The target is a winged helix-turn-helix domain-containing protein from Sphingomonas.

Target sequence: MTLGDLRIDPVERRVEREGRAIALLPREYALLLHLARSAGRSIAREELLAAVWGLRFDPGTNVVEVHVSRLRAKLDRGFAAPMLVTDKGRGYRLIARADPQP

Starting nanobody, numbered sequentially along the chain: QVQLVESGGGLVQVGGSLRLSCVVSGSVSNILSEGWYRQAPGKRREMVADIDKNGSALYAGSVKGRFTISRDNAKKTSYLQMNNVKPEDTGVYYCRLLGDYSYWGQGTQVTVSS

The two are predicted to dock like this:
């Protein structure tokens, strides 16, 4: 699977951005994969809870936010063009190319 | 409203030193890292240095050992110490805050002369 500069190999569970390997923990990989399958769309916190954690209720913790932060730090740190964006009040979105005006 | 203001750019001789500063104003939550990026004419904006909230620094290979990034949390300021500068260090230097969004300064010009 290719999304802009991002390569995701689901067989080997490998992720590369601009040819640089990105080491993800299992939950971070699952989060990335769900976002990538819906690339360009804003995915609500509730959907991520259900899809990635199997939770159909609010656990009262910041588990989604913490994992999004960990994923963003691994995916976007050191790259000028962010790929993991926050849509305030709506959720999170993975984009193929940085939008100059998000 | 978040604003990043760079300062300290200018003309510097090859082998010389320059210190860039970036002051952050406004409220920003969930900051993951602060960084310095540069753009030479006709080239893409590229990372120079980045420091995360734990103080762990990353550097571009071309500046490793010559540049040092640091942060003063009390002053909400990051610094880029540029030592032993080379002509290829010439460009516009931008500070960047990575959090829920990417925030950028307006840039400061650094010109390395022979």
């Amino acid at each position: 699977m290719t999304l802009g500069d991002l390569r995701i190999d689901p067989v080997e569970r490998r992720v590369e951005r601009e040819g640089r390997a990105i080491a993800l923990l299992p939950r971070e990989y699952a989060l990335l994969l769900h976002l990538a399958r819906s690339a360009g769309r804003s995915i609500a916190r509730e959907e991520l809870l259900a899809a990635v954690w199997g939770l159909r209720f609010d656990p009262g913790t910041n588990v989604v936010e913490v994992h999004v932060s960990r994923l963003r730090a691994k995916l976007d740190r050191g790259f000028a063009a962010p790929m993991l964006v926050t849509d305030k009040g709506r959720g999170y979105r993975l984009i193929a190319r940085a939008d100059p005006q998000p | 409203q978040v604003q990043l203001v760079e300062s300290g750019g200018g003309l510097v001789q090859v082998g010389g030193s320059l210190r860039l500063s970036c002051v952050v104003s406004g409220s920003v939550s969930n900051i993951l890292s602060e960084g310095w990026y540069r753009q030479a004419p006709g080239k893409r904006r590229e990372m120079v240095a980045d420091i995360d909230k734990n103080g762990s620094a990353l550097y571009a290979g071309s500046v490793k050992g010559r540049f040092t990034i640091s942060r003063d949390n009390a002053k909400k300021t990051s610094y880029l110490q540029m030592n032993n500068v080379k002509p290829e260090d010439t460009g516009v230097y931008y500070c960047r805050l990575l959090g829920d969004y990417s925030y950028w300064g307006q840039g400061t010009q650094v010109t390395v002369s022979s």

All structures and effects on binding described here are computational predictions, not measurements.

## Variant 1: p.Ser33Asp

The binder mutation p.Ser33Asp, in CDR1, is predicted to diminish binding relative to the starting design. Ser33 rests against target Arg77, whereas the aspartate variant has no reliable pose. Binder Asp50 and Asp52 already pair with that arginine, so a third carboxylate may concentrate too much negative charge around it.

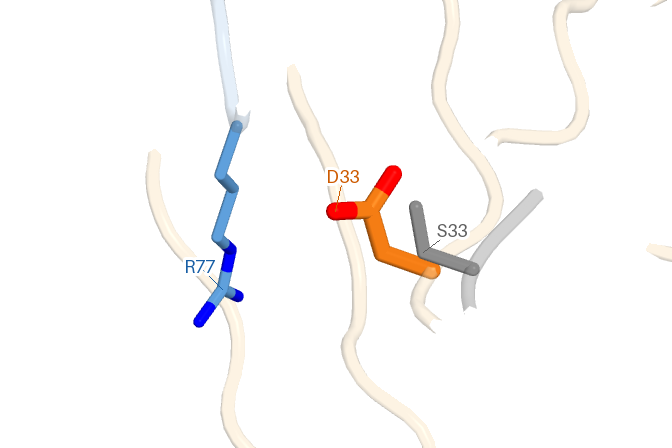
Close-up of p.Ser33Asp beside target Arg77, with the old side chain gray, the new one orange and target residues blue. These views use one predicted model apiece and draw its polar contacts as dashes; the discussion ignores those that don't recur across predictions.

## Variant 2: p.Asp50Glu and p.Leu98Phe

Together, p.Asp50Glu in CDR2 and p.Leu98Phe in CDR3 are predicted to diminish binding sharply. Asp50 forms a salt bridge with target Arg77, and Leu98 lies against target Arg72, Asp76 and Arg77. With both enlarged, the binder cannot be placed with confidence. Crowding is plausible, but neither mutation can be singled out.

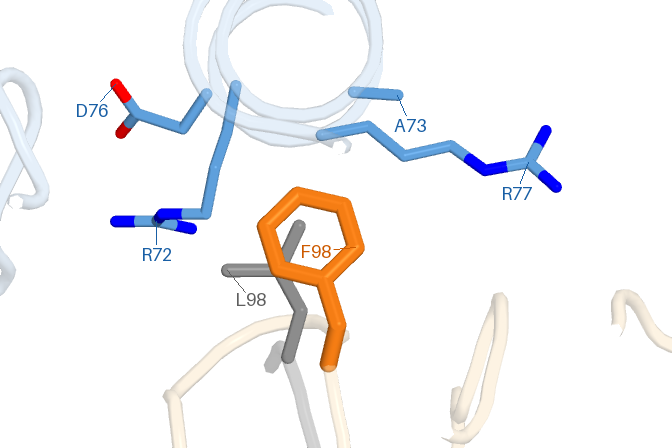
The p.Leu98Phe site with target Arg72, Ala73, Asp76 and Arg77.

## Variant 3: p.Ile51Gln

Predicted binding is essentially unchanged by p.Ile51Gln in CDR2. Both side chains only graze target Arg77, which may explain why a switch from hydrophobic to polar matters so little. The mutation is not kept.

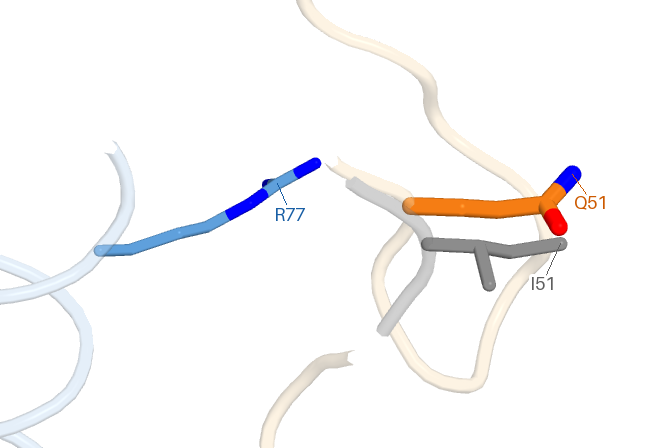
The p.Ile51Gln site near target Arg77.

## Variant 4: p.Leu58Ile

The CDR2 mutation p.Leu58Ile is predicted to leave binding about the same. Isoleucine packs against target Arg77 as leucine does, suggesting that this nonpolar contact tolerates a shifted branch point. The starting design remains the running best.

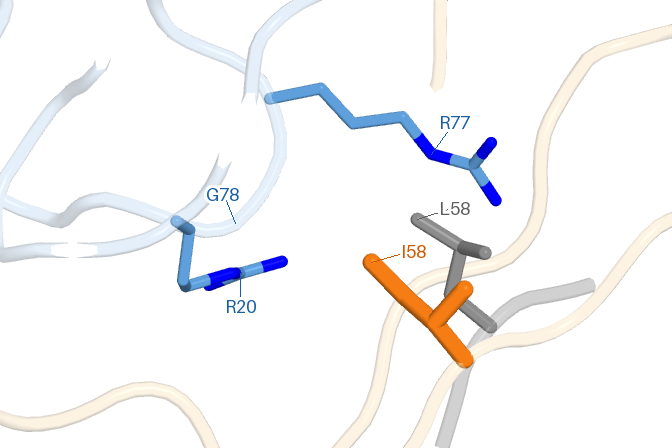
View of p.Leu58Ile with target Arg20, Arg77 and Gly78.

## Variant 5: p.Asp50Gln

In CDR2, p.Asp50Gln is predicted to diminish binding greatly. Asp50 holds target Arg77 through packing, a backbone hydrogen bond and a salt bridge, and no dependable pose emerges with glutamine. The replacement is both neutral and longer. Variant 2 also lengthens this side chain, so reach may matter as well as charge.

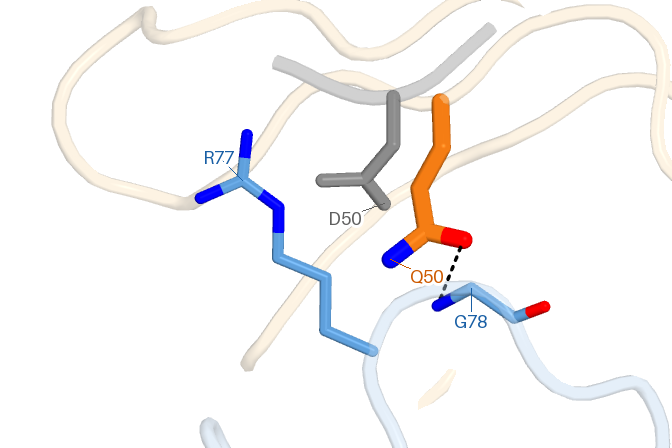
The p.Asp50Gln site beside target Arg77 and Gly78.

## Variant 6: p.Arg96Val

A large loss of binding is predicted for p.Arg96Val in CDR3. Arg96 donates a hydrogen bond to the backbone of Phe79, in a target loop. Valine has neither the reach nor a side-chain donor, which probably explains why the variant's placement becomes uncertain.

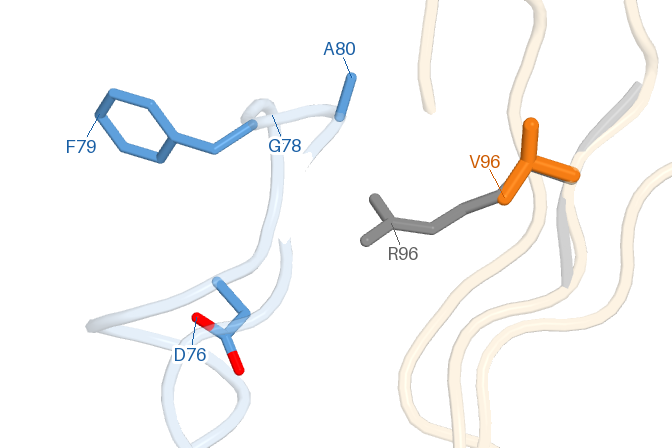
The p.Arg96Val variant laid onto the earlier design's pose, with target Asp76, Gly78, Phe79 and Ala80.

## Variant 7: p.Asp52Ala and p.Leu98Asn

Combining p.Asp52Ala in CDR2 with p.Leu98Asn in CDR3 has little net effect on predicted binding. Ala52 gives up a salt bridge to target Arg77, while Asn98 trades leucine's contacts for packing on target Ala73 and a hydrogen bond to its backbone. Binder Leu32 loses its packing on target Arg72, and binder Asp100 exchanges its salt bridge to that arginine for a hydrogen bond to target Ser69. Gains and losses may cancel, and neither mutation is carried forward.

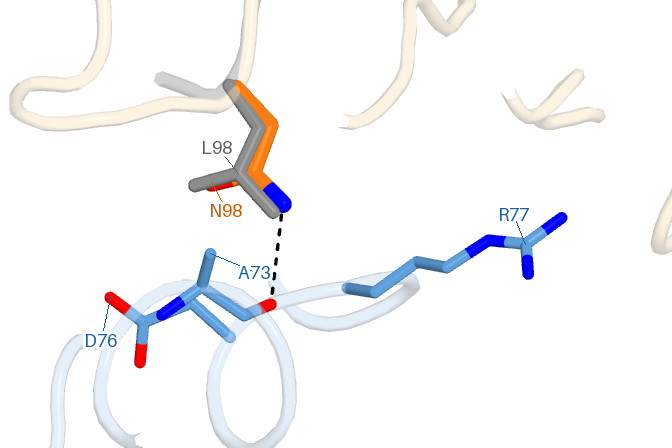
The p.Leu98Asn site with target Ala73, Asp76 and Arg77, the old binder laid onto the new pose.

## Variant 8: p.Ser102Asp

With p.Ser102Asp in CDR3, predicted binding holds steady. Aspartate packs against target Pro82, which serine only brushes, and binder Tyr101 gains contact with target Lys88. These gains may be offset, as binder Tyr37 loses its packing on target Phe79 and binder Asp100 its salt bridge to target Arg72. The running best is unchanged.

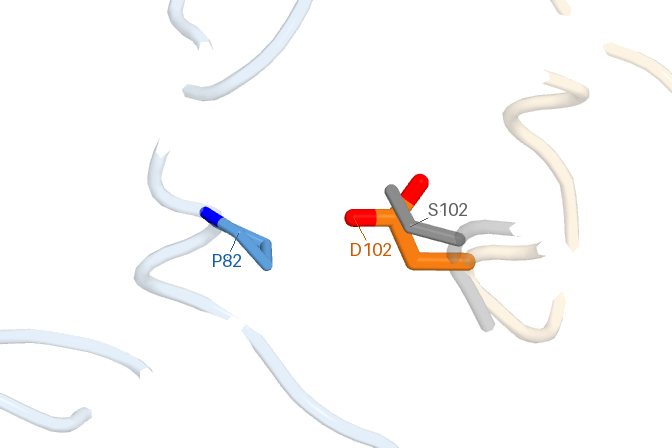
View of p.Ser102Asp next to target Pro82.

## Variant 9: p.Arg96Pro

The CDR3 mutation p.Arg96Pro is predicted to diminish binding severely, and it leaves no trustworthy pose. Like valine, proline cannot replace arginine's hydrogen bond to the backbone of target Phe79. Its ring may also distort the base of CDR3.

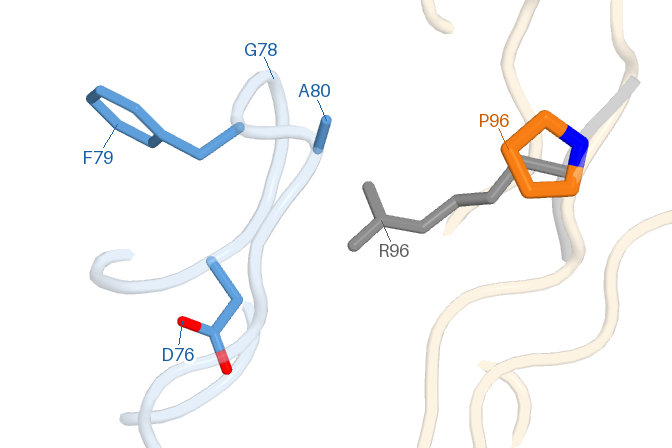
The p.Arg96Pro variant laid onto the earlier design's pose, with target Asp76, Gly78, Phe79 and Ala80.

## Variant 10: p.Leu32Ile

In CDR1, p.Leu32Ile is predicted to boost binding. Both isomers pack against Arg72 and Ala73 on a target helix, so the contacts do not explain the gain, although beta branching might fit this surface better or steady the loop. This variant becomes the running best.

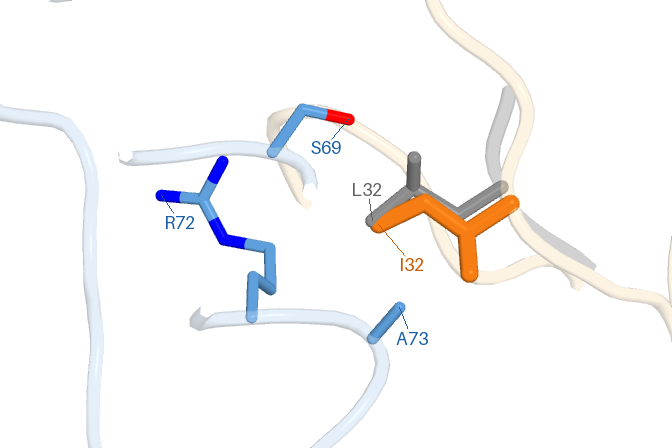
The p.Leu32Ile site with target Ser69, Arg72 and Ala73.

## Variant 11: p.Arg96Val

Applied to the Ile32 design, p.Arg96Val is again predicted to diminish binding greatly. No reliable pose is found, suggesting that the CDR1 improvement cannot compensate for losing the hydrogen bond to the backbone of target Phe79.

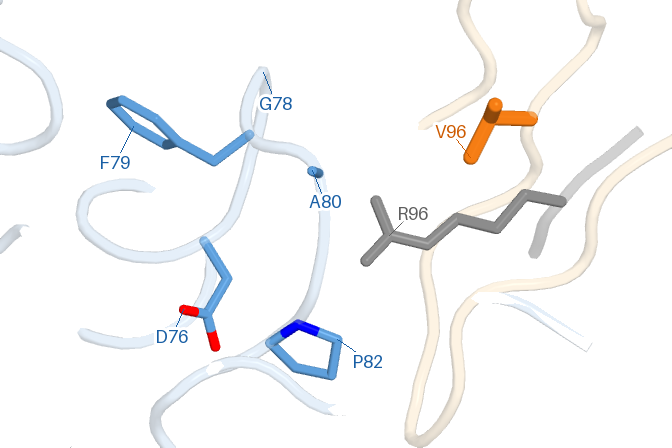
View of p.Arg96Val with target Asp76, Gly78, Phe79, Ala80 and Pro82.

## Variant 12: p.Gly99Pro

Predicted binding falls steeply with p.Gly99Pro in CDR3. Gly99 makes only marginal contact with target Arg72 in the running best, yet the proline variant cannot be positioned reliably. The likely cause is conformational, since proline restricts the backbone and removes its amide hydrogen.

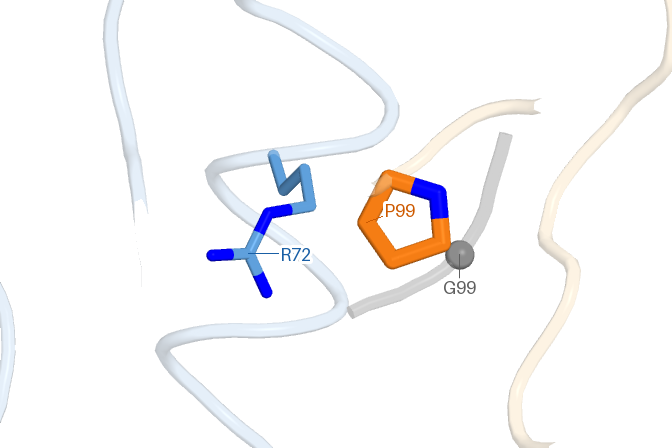
The p.Gly99Pro site near target Arg72.

## Variant 13: p.Asp100His

Also in CDR3, p.Asp100His is predicted to diminish binding. Asp100 makes a salt bridge with target Arg72 and a backbone hydrogen bond with Thr86 on a target strand, while histidine scarcely reaches either. Because variants 7 and 8 lose the salt bridge at no net cost, weakened contact with Thr86 may matter more.

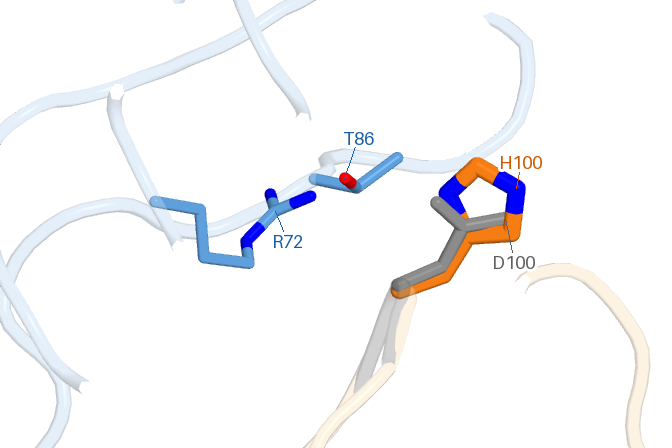
View of p.Asp100His with target Arg72 and Thr86.

## Variant 14: p.Ala57Leu and p.Asp100Glu

The pairing of p.Ala57Leu in CDR2 and p.Asp100Glu in CDR3 is predicted to boost binding. Binder position 57 only skims target Arg77, before and after. Glu100 keeps the negative charge but packs against target Thr86, in place of aspartate's salt bridge and backbone hydrogen bond. These contacts do not clearly account for the gain, and neither mutation can be credited alone. Both join Ile32 in the running best.

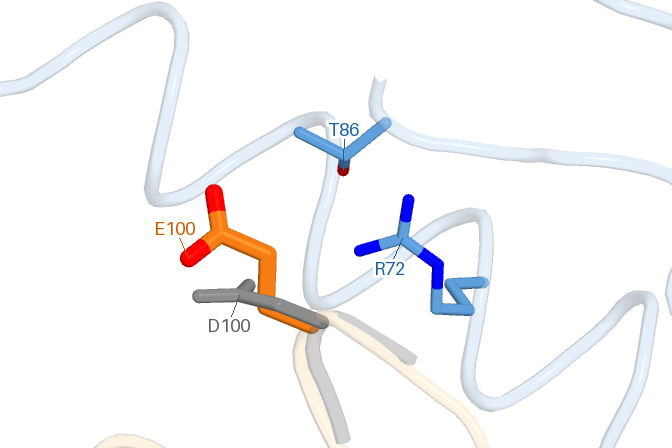
The p.Asp100Glu site with target Arg72 and Thr86.

## Variant 15: p.Leu98Asp

Introducing p.Leu98Asp into CDR3 is predicted to diminish binding drastically. Leu98 sits against target Asp76 and Arg77, and the variant has no well-defined pose. Since the similarly sized but neutral asparagine is tolerated in variant 7, albeit with a second mutation, a negative charge near target Asp76 is a plausible cause.

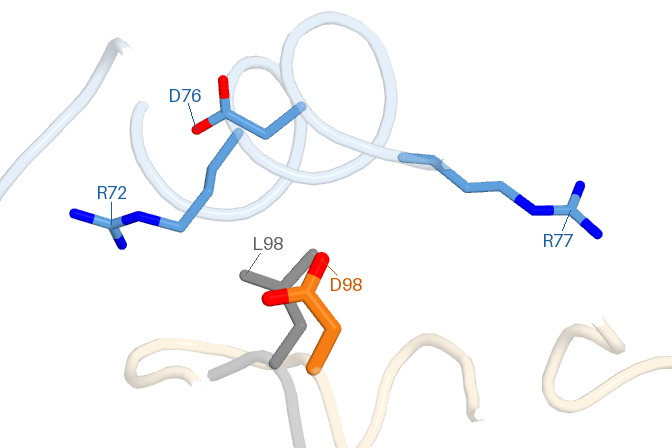
View of p.Leu98Asp with target Arg72, Asp76 and Arg77.

## Variant 16: p.Asp52Glu

Binding is predicted to diminish with p.Asp52Glu in CDR2. Glutamate preserves the packing and salt bridge with target Arg77, but binder Ser33 and Leu58 both lose their packing on that arginine. The extra methylene may shift Arg77 away from these neighbors, which the small alanine of variant 7 would be less likely to do.

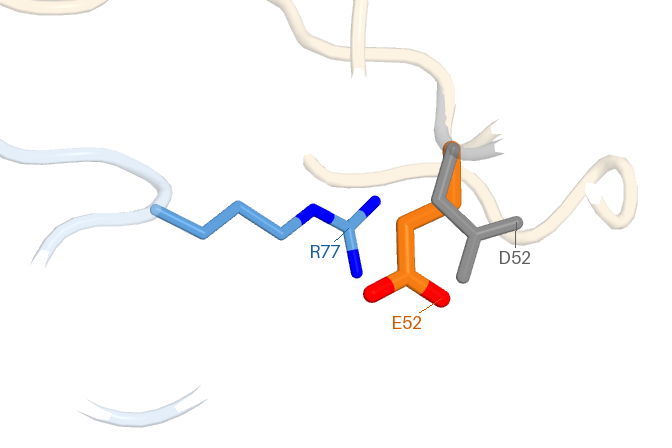
The p.Asp52Glu site beside target Arg77.

## Variant 17: p.Ser102Leu

The CDR3 mutation p.Ser102Leu is predicted to boost binding. Leucine turns serine's glancing contact with target Pro82 into packing, and binder Leu98 regains contact with target Arg72. Aspartate also reaches Pro82 in variant 8 without benefit, suggesting that the proline ring is better matched by a nonpolar partner. Leu102 enters the running best.

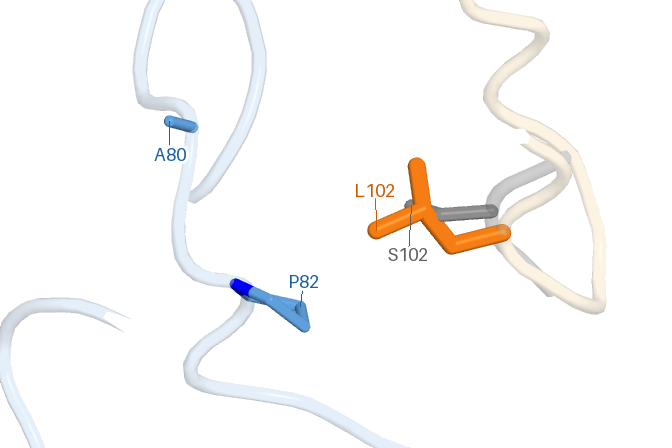
View of p.Ser102Leu with target Ala80 and Pro82.

## Variant 18: p.Tyr101Gln

At the adjacent CDR3 position, p.Tyr101Gln is predicted to diminish binding. Tyr101 lies against target Thr86 and Lys88, whereas glutamine only grazes Thr86, and binder Glu100 loses its packing there too. The broad aromatic ring probably helps hold this part of the loop against the target, and tyrosine is retained.

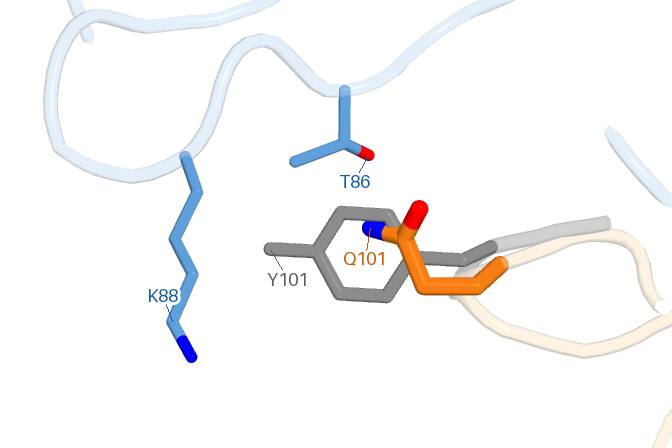
The p.Tyr101Gln site with target Thr86 and Lys88.

## Final design and target preferences

The best design overall is variant 17, which carries p.Leu32Ile, p.Ala57Leu, p.Asp100Glu and p.Ser102Leu. It has a confidently modelled interface and is predicted to bind far better than the starting nanobody.

Final sequence: QVQLVESGGGLVQVGGSLRLSCVVSGSVSNIISEGWYRQAPGKRREMVADIDKNGSLLYAGSVKGRFTISRDNAKKTSYLQMNNVKPEDTGVYYCRLLGEYLYWGQGTQVTVSS

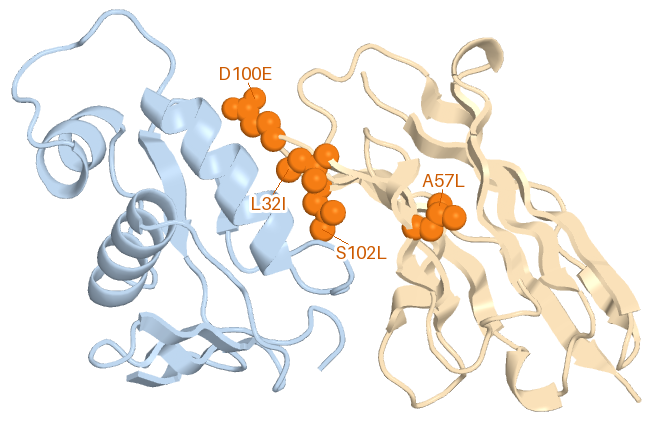
The final complex, with the target pale blue, the binder pale orange and side chains that differ from the start as orange spheres.

The predictions favor a binder that grips the target loop from Arg77 to Ala80. Binder Asp50 and Asp52 supply short acidic partners for target Arg77, with binder Ser33 and Leu58 packed alongside; Asp50 appears the less dispensable acid. Binder position 96 calls for a long hydrogen-bond donor, and its arginine reaches the backbone of target Asp76 and Phe79 in the final design. Framework residues Tyr37, Arg45, Met47 and Trp104 cover the rest of the loop, and binder Arg44 pairs with target Asp99, although no variant tests these positions.

Around this core, the favored binder residues are isoleucine at 32 against the target helix, an uncharged side chain at 98, flexible glycine at 99, tyrosine at 101 and leucine at 102 against target Pro82. Glu100 and Leu57 are supported only as a pair. The predictions argue against aspartate at 33 or 98, longer side chains at 50 or 52, valine or proline at 96, proline at 99, histidine at 100 and glutamine at 101.